# Fitting a nanobody to a rhodanese domain

The target is a rhodanese domain-containing protein from Bacteroidota: MKELFYNNGFISGKIRSFTCGEVLNLCKAGVVLVDIREDYMNTHKAFDLPNVVSLPKSKIEQAIIPLDKKGYYILADASGLHTAPILNILSQMGYENIGGLSGGLVEWEREQMPVIVNPKEKLSGSCMCQIKYRDA

The starting binder is a nanobody: EVQLVESGGGLVQPGGSLRLSCAASGFTVNSYIMSWVRQAPGKGLEWVSYILAFTDTTNYADSVKGRFTISRDNSKNTLYLQMNSLRAEDTASYYCARLARYPGEKPVWGQGTLVTVSS

In silico complex, binder last:
Amino acid sequence: MKELFYNNGFISGKIRSFTCGEVLNLCKAGVVLVDIREDYMNTHKAFDLPNVVSLPKSKIEQAIIPLDKKGYYILADASGLHTAPILNILSQMGYENIGGLSGGLVEWEREQMPVIVNPKEKLSGSCMCQIKYRDA
Amino acid sequence: EVQLVESGGGLVQPGGSLRLSCAASGFTVNSYIMSWVRQAPGKGLEWVSYILAFTDTTNYADSVKGRFTISRDNSKNTLYLQMNSLRAEDTASYYCARLARYPGEKPVWGQGTLVTVSS
């Protein structure tokens, strides 16, 4: 994993960044994508990757993150503009192997990468729809 | 409704073993990253182990590596933590957690099960 992660991407400033194609391949190999978009922003679309964690950037400093600090993570936001500050925070918290998706979800969609449309509907269609309010 | 229920905690002597269970309902345990986290008395939360979705890829904190094994049984929709060679410093409440996957989804935590390692 370490060799695969560090043989891909490019450095922009002090932050390792990955193209959409690199992220797809790395995440298929077991890298975890961390979606830092806020819950209220453009939530009708999600990354269609094997291992995704939704962790809004506003909650990162205050949240207990049940993830290995030595694990391999790629942060993604809506446009790629807000990942660098969060990567710096995670680095200061001791996360060792982290980078960002260049261009965020906007570029992901432009490159025709896999997305889930209306993940709220998908969750509702799985088995959780109306379960709290069923009287039968 | 999504629920996680831990069991299997108890009092054990140093060098002993315990197996914790986390029964999941309302979702398929194989489709999420699942984690074990512990909290020693008077301390903060410490990540212990996780297992990735759709694979048997696992990771462990250095403090438990080689002694603890995370696994899941998809037919029972249950996550396990096998704890061997237990030490006094392993005394903690152990929680299983389902990490959030989709925007607007929240992580789910169990209520915890207490493990006490004492002679």
């Amino acid at each position: 994993m370490k060799e695969l992660f560090y043989n891909n991407g490019f450095i922009s400033g002090k932050i390792r960044s990955f193209t959409c194609g690199e992220v797809l391949n790395l995440c298929k190999a077991g890298v975890v994508l961390v979606d830092i978009r806020e819950d209220y922003m453009n939530t009708h679309k999600a990354f269609d990757l094997p291992n995704v964690v939704s962790l809004p950037k506003s909650k990162i400093e205050q949240a207990i993150i049940p993830l290995d600090k030595k694990g391999y993570y790629i942060l993604a936001d809506a446009s790629g503009l807000h990942t660098a500050p969060i990567l710096n925070i995670l680095s200061q918290m001791g996360y060792e192997n982290i980078g960002g998706l260049s261009g965020g979800l906007v570029e992901w969609e432009r490159e025709q990468m896999p997305v889930i449309v209306n993940p709220k509907e998908k969750l509702s269609g799985s088995c959780m729809c109306q379960i709290k309010y069923r009287d039968a | 409704e999504v629920q996680l229920v831990e069991s299997g905690g108890g009092l054990v002597q140093p060098g002993g073993s315990l197996r914790l269970s986390c029964a999941a309902s309302g979702f398929t345990v194989n489709s999420y990253i699942m984690s074990w986290v512990r909290q020693a008395p008077g301390k903060g939360l410490e990540w212990v182990s996780y297992i990735l979705a759709f694979t048997d890829t696992t990771n462990y904190a250095d403090s438990v590596k080689g002694r603890f094994t995370i696994s899941r049984d998809n037919s029972k929709n249950t996550l396990y933590l096998q704890m061997n060679s237990l030490r006094a410093e392993d005394t903690a409440s152990y929680y299983c957690a389902r990490l959030a996957r989709y925007p607007g989804e929240k992580p789910v935590w169990g209520q915890g099960t207490l493990v006490t390692v004492s002679s």

Numbering is sequential along each chain. The binder's framework meets the target loop from Ile64 to Lys70, CDR1 and CDR2 approach target Val32 and Asn51, and CDR3 runs along the target strand ending at Ser54.

All structures are computed, and each mutation's effect is judged from prediction rather than measured. Each mutant is built on and compared with the baseline, the best design so far.

## 1. L52Q/R101L

Binder Leu52 touches target Asn51, while Arg101 contacts target Val52 and hydrogen-bonds to the Leu49 backbone. Predicted binding is sharply reduced, and no reliable pose emerges. Lost hydrophobic packing or a lost hydrogen bond could be responsible.

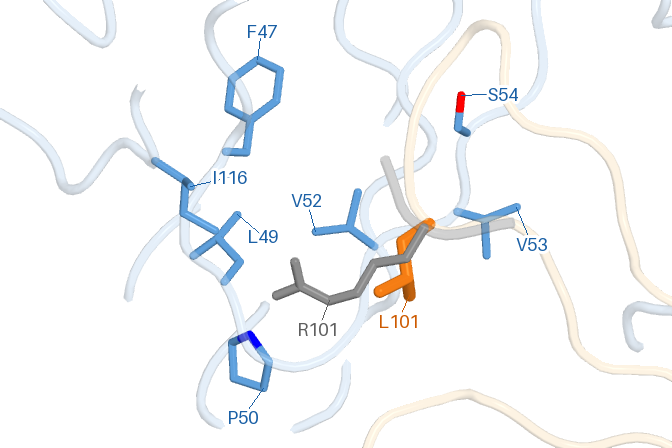
R101L overlaid on the earlier pose near target Leu49 and Val52, with the old side chain gray, the new orange and target residues blue. These views use one predicted model apiece and draw its polar contacts as dashes; some don't hold up in repeat predictions, and the text doesn't count them.

## 2. L99I

In CDR3, Leu99 rests against target Val53, Pro66 and Leu67. Predicted affinity decreases greatly. Isoleucine keeps only Val53, the pose shifts, and binder Ser35, Val37 and Trp109 lose target Pro66. Branching nearer the backbone probably fits poorly here.

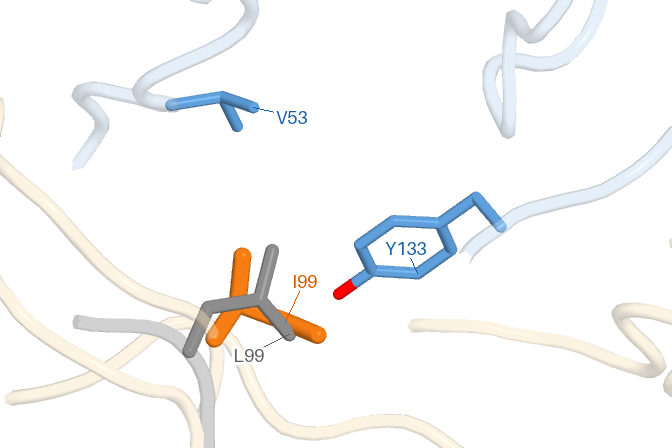
L99I near target Val53, with the old binder overlaid on the new pose.

## 3. S35G/R101Y

Binder Ser35 and Arg101 hydrogen-bond to the target backbone at Pro66 and Leu49, respectively. The pair is predicted to be strongly deleterious, leaving the binder's placement uncertain. Glycine lacks the bonding hydroxyl and tyrosine adds a rigid ring; either might matter.

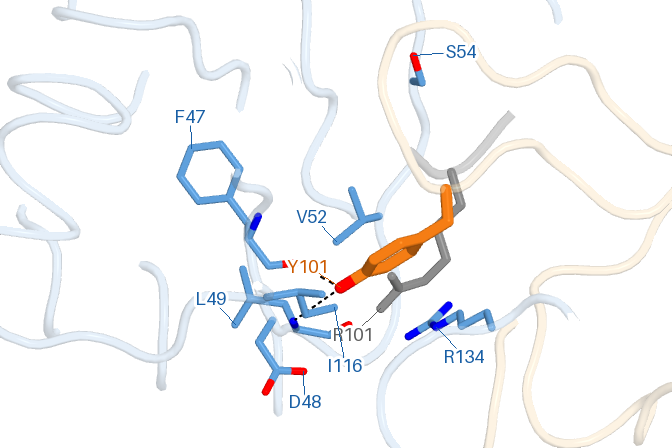
R101Y near target Phe47, Leu49 and Val52.

## 4. F27V/Y102F/P103H

Phe27 in CDR1 has no consistent partner. In CDR3, Tyr102 meets target Ser54, Ile116, Pro119 and Leu123, and Pro103 touches target Thr43. This mutant badly underperforms in silico and cannot be placed confidently. Losing proline may loosen CDR3, though its effect is not isolated.

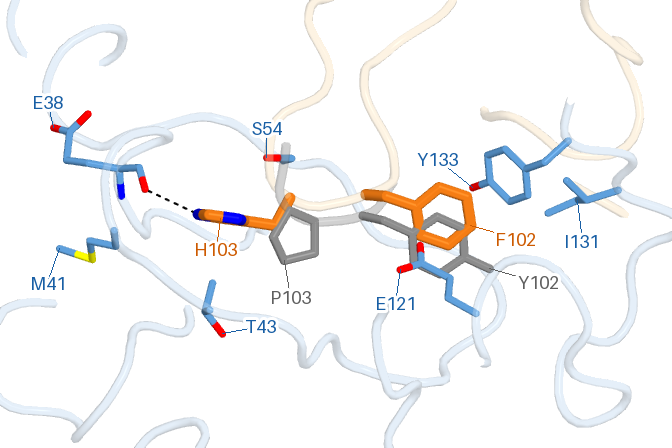
Y102F/P103H near target Thr43 and Ser54.

## 5. Y50P/A100V/Y102R

Binder Tyr50 lies against target Leu67 and Asp68, Ala100 pairs backbones with target Ser54, and Tyr102 covers the target's Ile116 patch. Predicted binding is reduced. Val100 preserves the pairing, but binder Pro50 keeps only Asp68, Arg102 merely grazes the target, and Ser35 and Val37 lose target Pro66. Proline may distort its strand, and arginine may suit the nonpolar patch poorly.

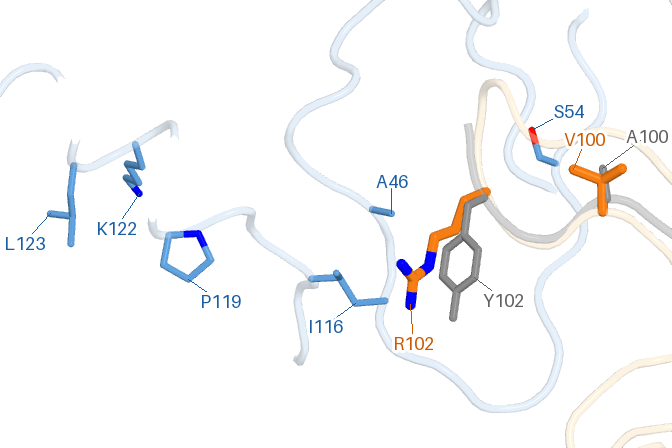
A100V/Y102R near target Ser54, Ile116 and Pro119.

## 6. I33L

Ile33 in CDR1 contacts target Val32 and Asn51. Predicted affinity increases, and this becomes the baseline. Leucine keeps Val32 and exchanges Asn51 for target Leu67, while binder Arg101 gains a hydrogen bond to the target's Pro50 backbone. Leucine's shape apparently bridges the hydrophobic side chains better.

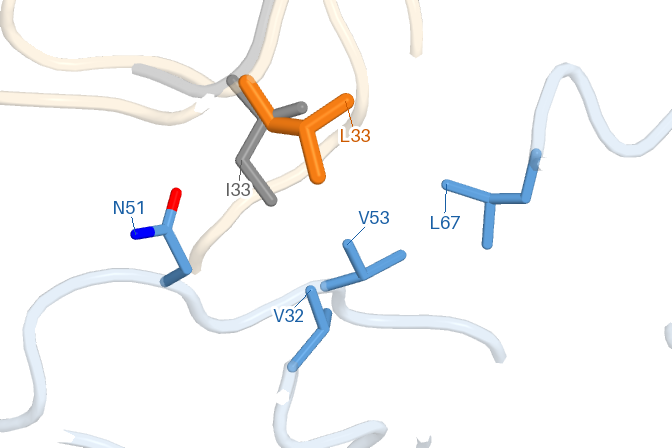
I33L among target Val32, Asn51 and Leu67.

## 7. A53G/N59E/G104D

The backbones of binder Ala53 and Gly104 hydrogen-bond to target Asn51 and Asp39, and binder Asn59 bonds to target Asp68. By the model, this mutant is much less likely to bind. No dependable pose remains. Both new carboxylates would lie near target aspartates, so repulsion is plausible.

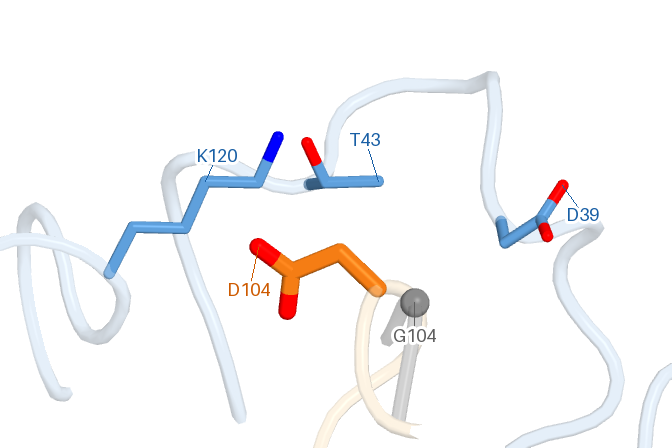
G104D near target Asp39, Thr43 and Lys120.

## 8. L52N

Leu52 in CDR2 sits against target Gly30 and Asn51. The mutation is predicted to be highly deleterious, with no convincing placement. Asparagine is similar in size but polar, suggesting that this position needs nonpolar packing. That could also explain mutant 1.

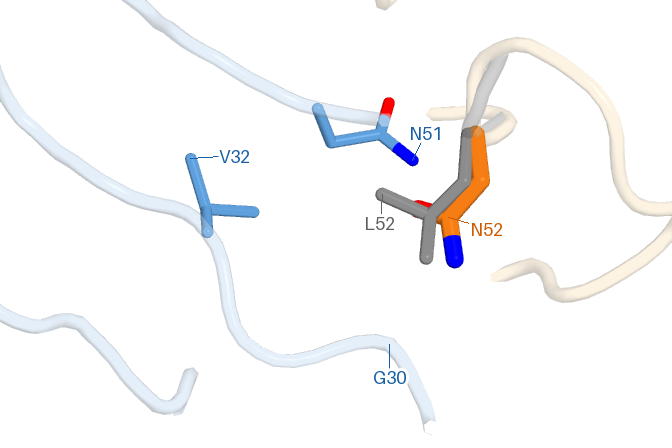
L52N overlaid on the earlier pose near target Gly30, Val32 and Asn51.

## 9. L33I/F54Y

Binder Leu33 spans target Val32 and Leu67, and Phe54 in CDR2 touches target Pro50. The mutant underperforms in silico. Tyrosine retains Pro50, but isoleucine trades Leu67 back for target Asn51, and binder Trp109 loses target Pro66. Given mutant 6, the reversion is the likelier cause.

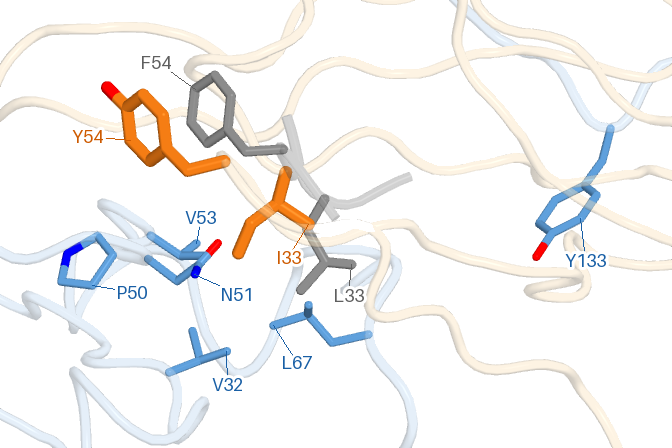
L33I/F54Y near target Val32, Pro50 and Leu67.

## 10. S31N/F54Y/R101K

Ser31 in CDR1 makes no lasting contact, Phe54 touches target Pro50, and Arg101 bonds to the target backbone at Leu49 and Pro50. Predicted binding is improved, and all three mutations enter the baseline. Asn31 stays free, Tyr54 keeps Pro50, and Lys101 still touches target Val52 but lacks arginine's hydrogen bonds. Those bonds seem dispensable; the contacts do not explain the gain.

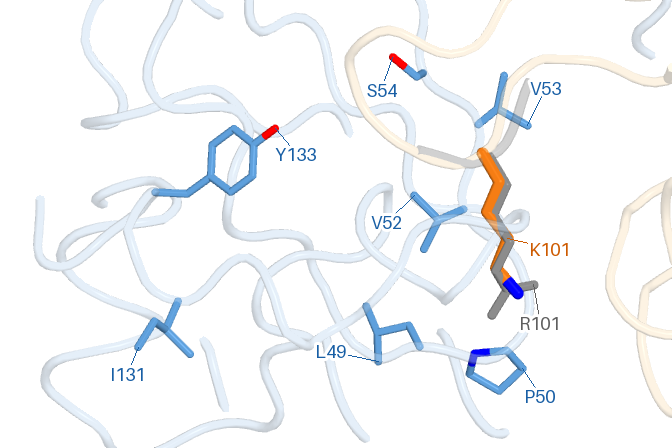
R101K near target Leu49, Pro50 and Val52.

## 11. Y50S/P107T

Binder Tyr50 contacts target Leu67 and Asp68, whereas Pro107 in CDR3 has no regular partner. This mutant outperforms the baseline in silico and replaces it. Ser50 only brushes target Pro66, Thr107 settles against that proline, and binder Asn59 loses its bond to Asp68. Either the added packing or reduced bulk at position 50 may help.

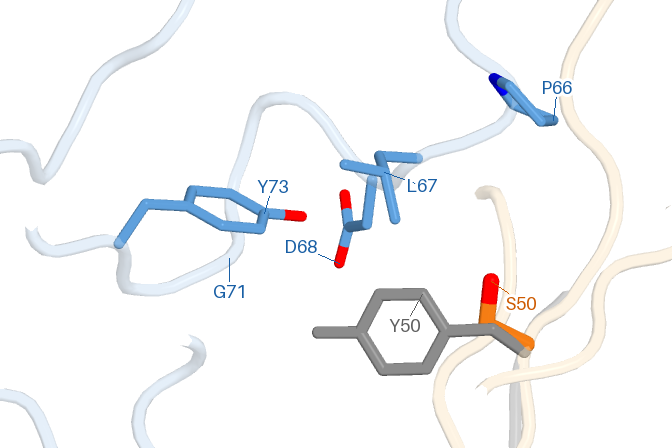
Y50S near target Pro66, Leu67 and Asp68.

## 12. L33K/L52D

Binder Leu33 meets target Val32 and Leu67, and Leu52 meets target Gly30 and Asn51. Predicted affinity decreases steeply, and the pose is unresolved. Burying charges where leucines sat is probably costly, consistent with the other polar replacements at position 52.

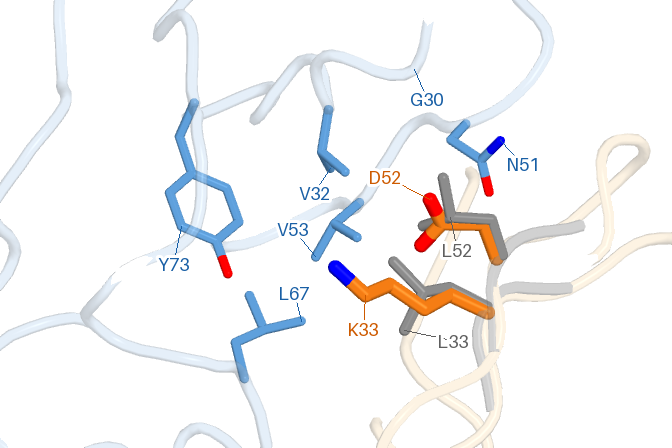
L33K/L52D overlaid on the earlier pose near target Val32, Asn51 and Leu67.

## 13. S50L/P103W/G104N

Binder Ser50 skims target Pro66, Pro103 touches target Thr43, and the Gly104 backbone bonds to target Asp39. The model finds this mutant less likely to bind. Binder Leu50 and Asn59 reach target Asp68 and Trp103 meets target His44, but Asn104 loses contact. Disturbing the proline–glycine segment may outweigh the added contacts.

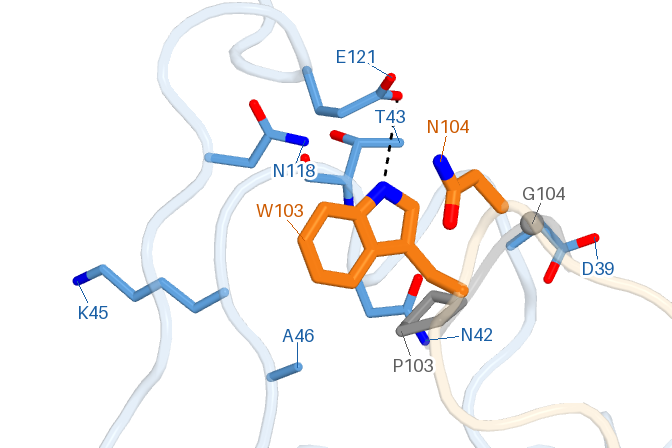
P103W/G104N near target Asp39 and Thr43.

## 14. L99I/Y102F/G104A

Binder Leu99 contacts target Val53, Pro66 and Leu67; Tyr102 covers target Ala46, Ile116 and Pro119; Gly104 bonds to target Asp39. Predicted binding is greatly reduced. In a shifted pose, Ile99 loses Leu67, Phe102 swaps Pro119 for target Asn118, and Ala104 leaves Asp39 for target Thr43. Judging from mutant 2, L99I could suffice.

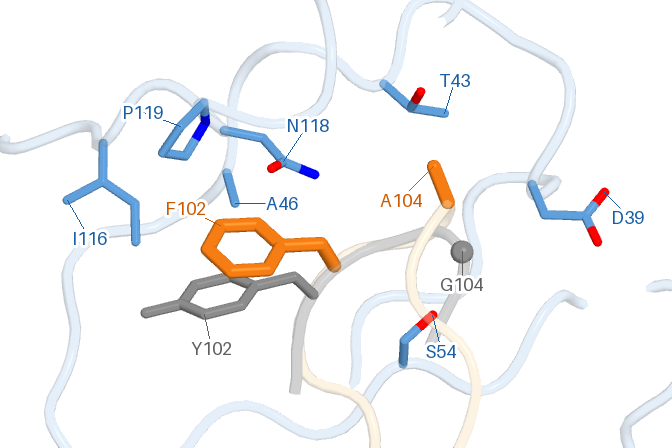
Y102F/G104A near target Asp39, Thr43 and Ile116.

## 15. Y54R/K101S/T107N

Binder Tyr54, Lys101 and Thr107 rest on target Pro50, Val52 and Pro66, respectively. The combination is predicted to be severely deleterious. The binder moves, Arg54 and Asn107 disengage, and Ser101 scarcely reaches the target. Lost nonpolar packing is a likely reason, though no single mutation can be blamed.

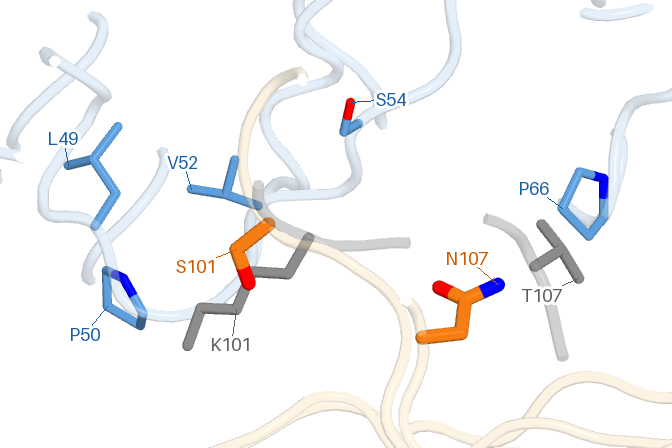
K101S/T107N near target Val52 and Pro66.

## What the target wants

The best design is mutant 11, carrying S31N/I33L/Y50S/F54Y/R101K/P107T, with a confidently modelled interface and predicted binding greatly improved over the start: EVQLVESGGGLVQPGGSLRLSCAASGFTVNNYLMSWVRQAPGKGLEWVSSILAYTDTTNYADSVKGRFTISRDNSKNTLYLQMNSLRAEDTASYYCARLAKYPGEKTVWGQGTLVTVSS

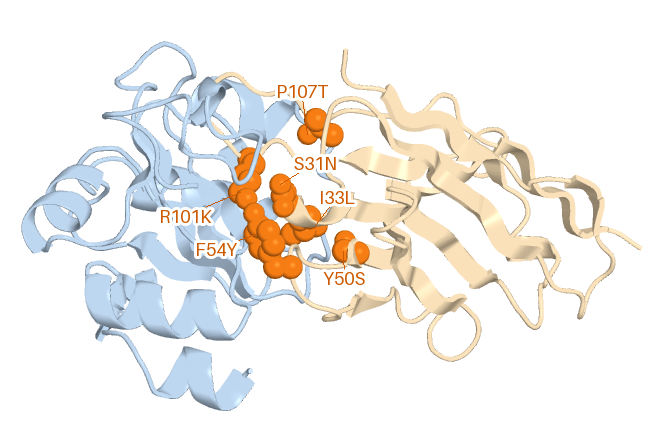
The final complex, with the target pale blue, the binder pale orange and side chains that differ from the start as orange spheres.

The predictions favor a close hydrophobic fit around target Val32, Val53, Pro66 and Leu67. Binder positions 33 and 99 both prefer leucine to isoleucine, and position 52 prefers leucine to a polar residue. Binder Val37, Trp47, Thr107 and Trp109 surround target Pro66, whose backbone accepts a hydrogen bond from Ser35.

The binder backbone at Ala53, Ala100 and Gly104 bonds to target Asn51, Ser54 and Asp39, and binder Asp62 forms a salt bridge with target Lys70. With less certainty, because these positions changed in groups, the predictions favor a binder with serine at 50, aromatic rings at 54 and 102, a long basic side chain at 101, and Pro103–Gly104 intact.

They disfavor isoleucine's branching in the hydrophobic center and polar or charged replacements for the leucines at 33 and 52. Acids facing target Asp39 or Asp68 are probably also best avoided.